# Substitutions in a minibinder against a luciferase-like domain-containing protein

The target was a luciferase-like domain-containing protein from Actinomycetes.

Target sequence: MTAAAPRWSVVAPQGAAGELAGTGGPEGWQLLLETARTVRRHGRGALWLLDRTDTTPRRAPEPVWEGWTALAGLAAAVPGLELGLLSPAAPFRNAALLAKRAASTDHICGGRLALGLTAAAYVPEHRSTGVAPPDEPADGPSAGGPSPGDERAHRAVGETAEALRALWSGRPVTLTGEHVRLTAAHCVPVPRQDPLPLVLRLDAGEEGAGARLPADAAVRECTAVQWTGETRQVAASVEEFGKRRTALGTDPGGVRHAWAAECRVFGSVLERDRWLCSPHEVQFWSHHPDLLARRSLYGTPDQITDRARSLLAAGVEEFVLWFRDYPDTTSLDRLLTEIAPRIDTTAGPAAGTGGAEE

Starting binder sequence: ASEFLLVIMDKFGISDSDEKKLEQVFKDFWKELDKKLKKEGSVSKNKQIKLNYKFMKKEFPDVDYGDFRDLMKGFMYDLMM

All structures and outcomes were computed predictions, and none was confirmed by experiment.

(1) The variant combining S2P, K73N and L79F ranked level with the starting design, which remained the parent. In binder helix 4, L79 had packed against target W322 and made a backbone hydrogen bond to target R201, whereas F79 held no stable contact. S2 and K73 had only marginal contacts to lose. New packing of binder F29, M72 and M76 on target W285 may have compensated.

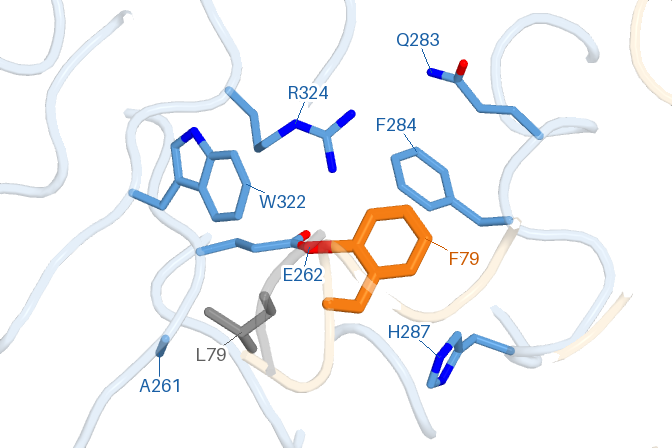
L79F is shown with the old side chain in gray, the new one in orange and target residues, including E262, F284 and W322, in blue. Only one of the repeated predictions is pictured each time, with dashes for its possible hydrogen bonds; some don't hold up in repeat predictions, and the text doesn't count them.

(2) R69T, in helix 4, scored below the parent. The arginine had formed a salt bridge with D139 in a target loop. Threonine, short and uncharged, found no lasting partner, suggesting that the position needed reach and positive charge.

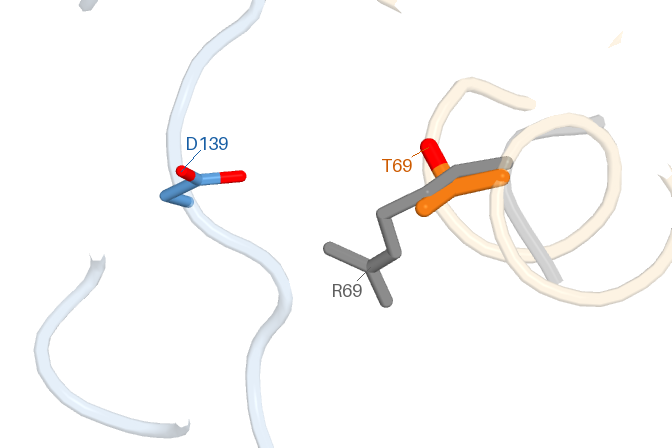
R69T is shown beside target D139.

(3) Together, F4W, W30F and Q48M left predicted affinity essentially unchanged and were not retained. Binder position 4 moved from target W285 to Q283 and F284. F30 kept target H288 and gained W285 but gave up F284, H287 and P289, while M48 settled against target L291. These exchanges may have roughly balanced.

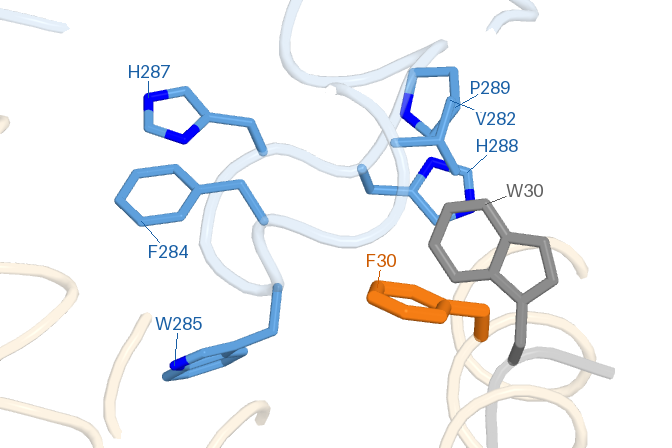
W30F is shown with target F284, W285, H287, H288 and P289.

(4) With M76L, in helix 4, the modelled interface improved, and this variant became the parent. Methionine had only grazed target S286 and H287, whereas the branched, less flexible leucine packed against H287. Binder D78 also ceased to lie close to target E262, so relief of repulsion between two acids may have contributed.

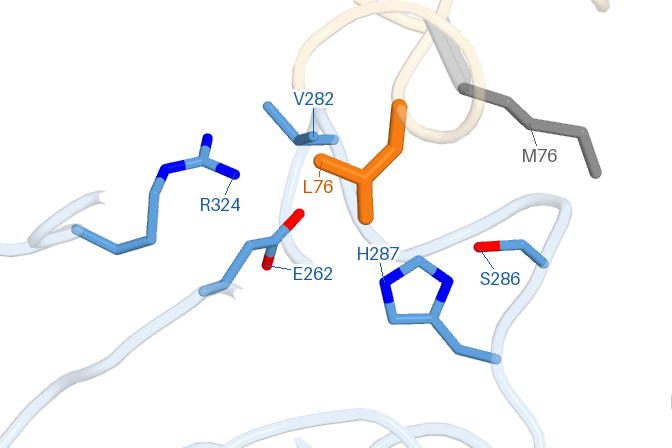
M76L is shown with target E262, S286 and H287.

(5) The combination of F29L, L37T and N46S ranked better and was carried forward with M76L as the new parent. In helix 3, S46 hydrogen-bonded to target E206, which the parent's asparagine had only brushed. In helix 2, T37 gave up leucine's packing on target H288 and L291, and position 29 had no stable target contact before or after. Binder L5 gained packing on target W285. The hydrogen bond plausibly helped, but no substitution was tested alone.

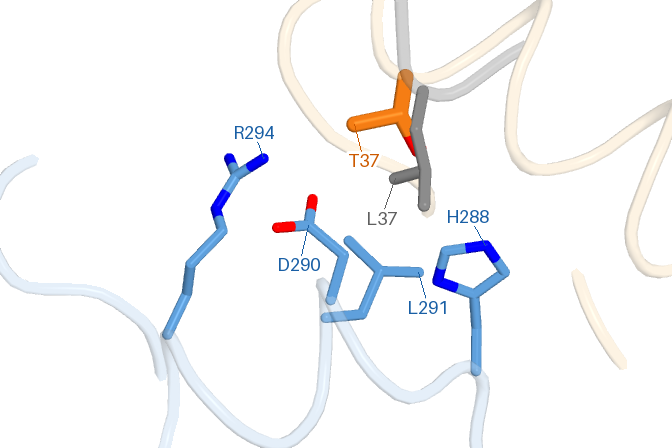
L37T is shown with target H288, D290, L291 and R294.

(6) Predicted affinity decreased sharply with F4Q, in helix 1. The phenylalanine ring had rested against target V282, W285 and S286. Glutamine still reached W285 and hydrogen-bonded to the target E281 backbone, but binder L5 and E23 lost their packing on W285. A polar bond appeared to be a poor replacement for aromatic packing on this largely nonpolar patch.

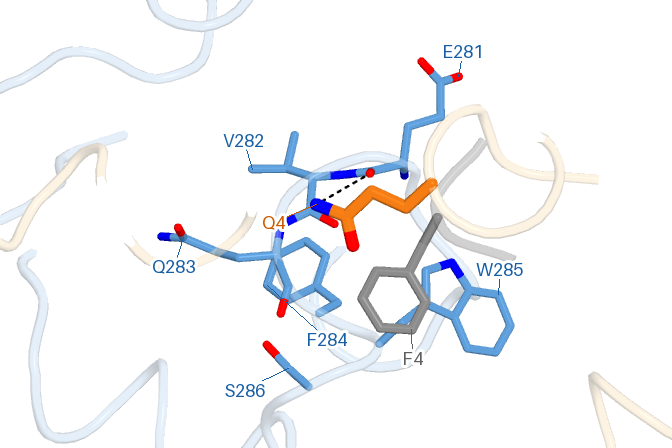
F4Q is shown with target E281, V282, W285 and S286.

(7) A helix 4 variant carrying L76M, D78E and L79M scored far below the parent. Restoring M76 removed the packing on target H287. E78 preserved the salt bridge to target R324, but M79 exchanged leucine's contacts with target R201, T228, A260, A261 and W322 for packing on E262. The two lost leucines were the likelier causes, although the effects were not separated.

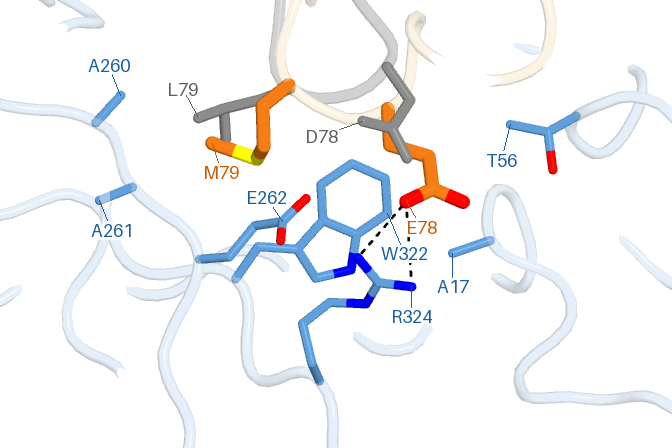
D78E and L79M are shown with target T56, E262, W322 and R324.

(8) The modelled interface deteriorated with Y53M, in helix 3. Tyrosine had lain against target P141, and methionine made no persistent contact. Aromatic faces pack well on proline rings, which may explain why gains elsewhere, including a hydrogen bond from binder Q48 to target R295, did not compensate.

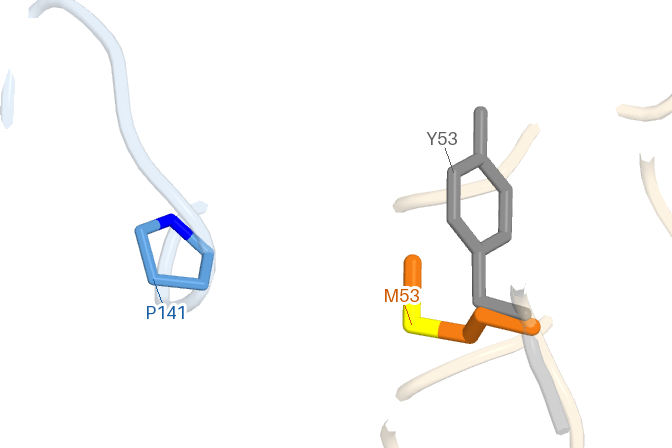
Y53M is shown beside target P141.

(9) K73N alone, in helix 4, ranked far worse than the parent. The lysine's salt bridge to target D150 disappeared, asparagine replaced it with nothing, and the binder shifted on the target. The same substitution had been part of the neutral first variant, but K73 scarcely reached D150 in the starting design. Its cost therefore seemed to depend on whether the salt bridge had formed.

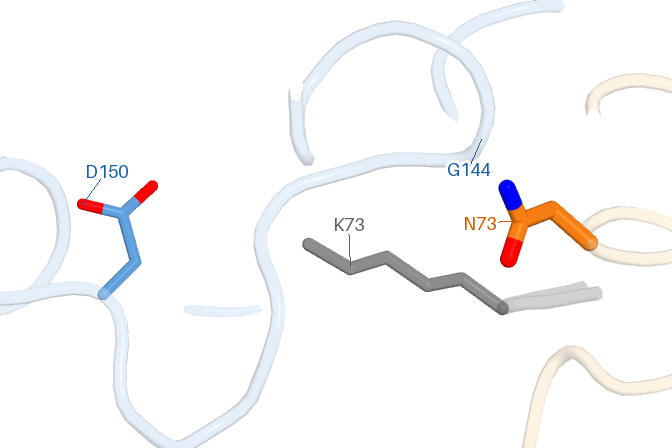
K73N is shown with target G144 and D150.

(10) Combining F4Y, W30F and F75L greatly decreased predicted affinity. Y4 left target V282, W285 and S286 for Q283. F30, lacking the indole NH, lost the hydrogen bond to the target F284 backbone, a bond absent from the parent of the third variant. L75 kept target P57 and gained a backbone hydrogen bond to Q283 but lost V282 and S286. All three changes disturbed the same target segment, and none could be singled out.

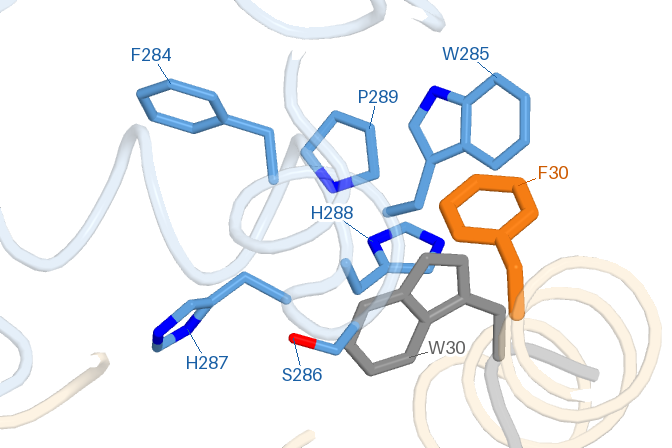
W30F is shown with target F284, W285, H288 and P289.

(11) L79E, in helix 4, scored far below the parent. Leucine had nestled among target T228, A260, A261 and W322, with its backbone bonded to R201. Glutamate instead lay against target R52, and neighboring binder M80 lost contacts with target T118 and L202. A carboxylate was probably costly to bury in this mostly nonpolar site near target E262.

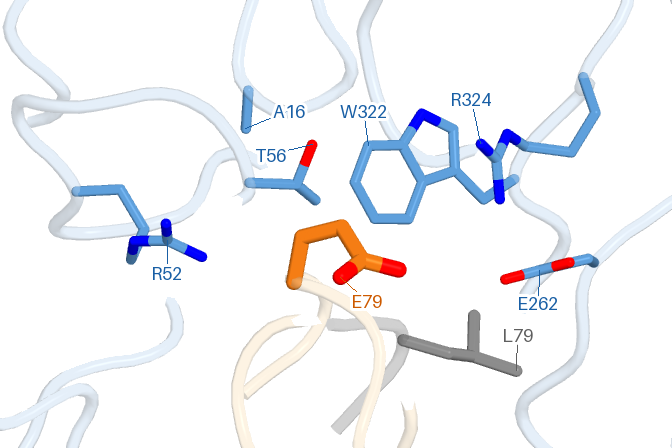
L79E is shown with target R52, E262 and W322, with the old binder laid onto the new pose.

(12) L71Y, also in helix 4, ranked worse. Both side chains packed against target P57, so the local contacts did not explain the result. More distant losses included the salt bridge between binder K45 and target D203.

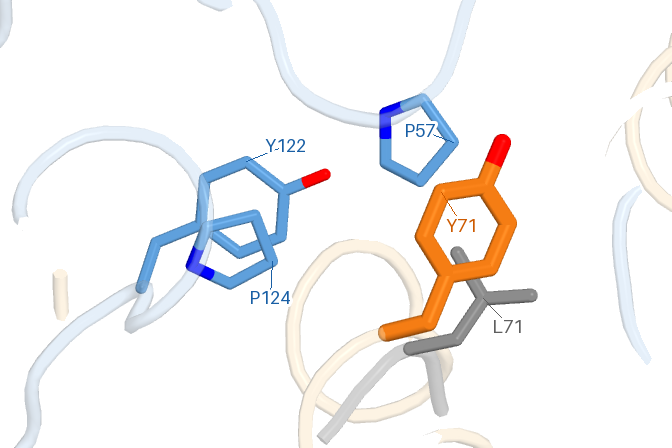
L71Y is shown with target P57, Y122 and P124.

(13) With E3Q, G41Q and S44H, the modelled interface deteriorated markedly. In helix 1, Q3 lost the hydrogen bond to the target R59 backbone and removed a negative charge beside that arginine. In the binder loop, Q41 kept the backbone bond to target R294, while position 44 moved from target E207 to E206. Binder K45 also lost its salt bridge to target D203. The share of each substitution remained unresolved.

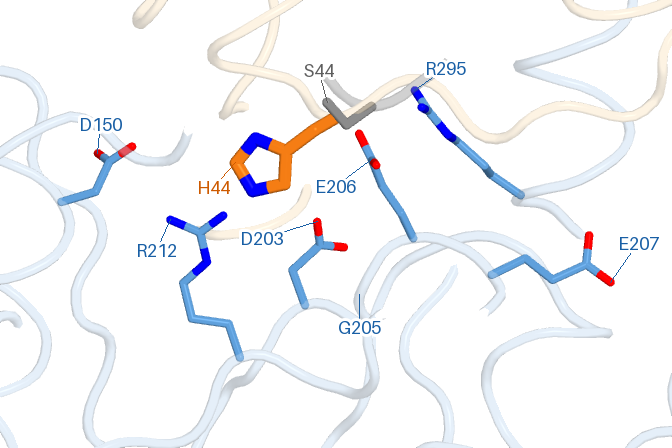
S44H is shown with target D203, E206 and E207.

(14) The variant with G41Y, L71Q and Y77N ranked far worse than the parent. In the binder loop, Y41 traded glycine's backbone bond to target R294 for contacts with target H288 and L291. In helix 4, Q71 only skimmed target P57, and N77 lay against target A120, losing tyrosine's hydrogen bond and packing with E206. The binder also shifted, so the decline could not be assigned to one site.

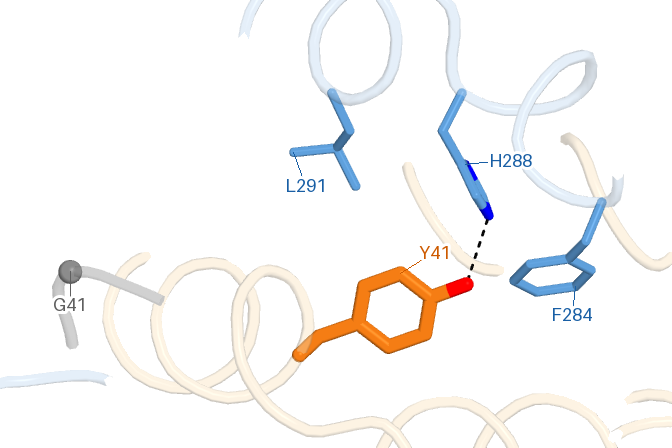
G41Y is shown with target F284, H288 and L291, with the old binder laid onto the new pose.

The best design was the fifth variant, carrying F29L, L37T, N46S and M76L. It ranked far better than the starting design, and its interface was predicted with confidence.

Final binder sequence: ASEFLLVIMDKFGISDSDEKKLEQVFKDLWKELDKKTKKEGSVSKSKQIKLNYKFMKKEFPDVDYGDFRDLMKGFLYDLMM

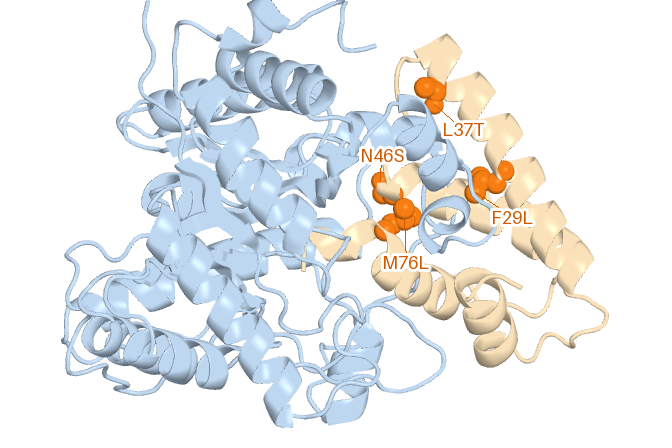
The final complex is shown with the target in pale blue, the binder in pale orange and side chains that differ from the start as orange spheres.

Overall, the predictions favored nonpolar anchors supported by complementary charges. In binder helix 4, they favored leucine at 76 against target H287, at 79 against target A260, A261 and W322, and at 71 against target P57. Aromatic side chains suited binder positions 4, 30 and 75 along the target segment from V282 to H288, and position 53 against target P141. Long basic side chains at binder 69 and 73 matched target D139 and D150. The best model also paired binder S46 and Y77 with target E206, and binder E3 and D78 with target R59 and R324, respectively, although these positions were never changed alone.

The predictions disfavored glutamine or glutamate in place of the nonpolar anchors at 4 and 79, loss of the ring at 53, a bulkier ring at 71, and short neutral residues in place of established salt bridges. Substitutions tolerated in combinations on the starting design were not reliably tolerated once their positions had gained contacts.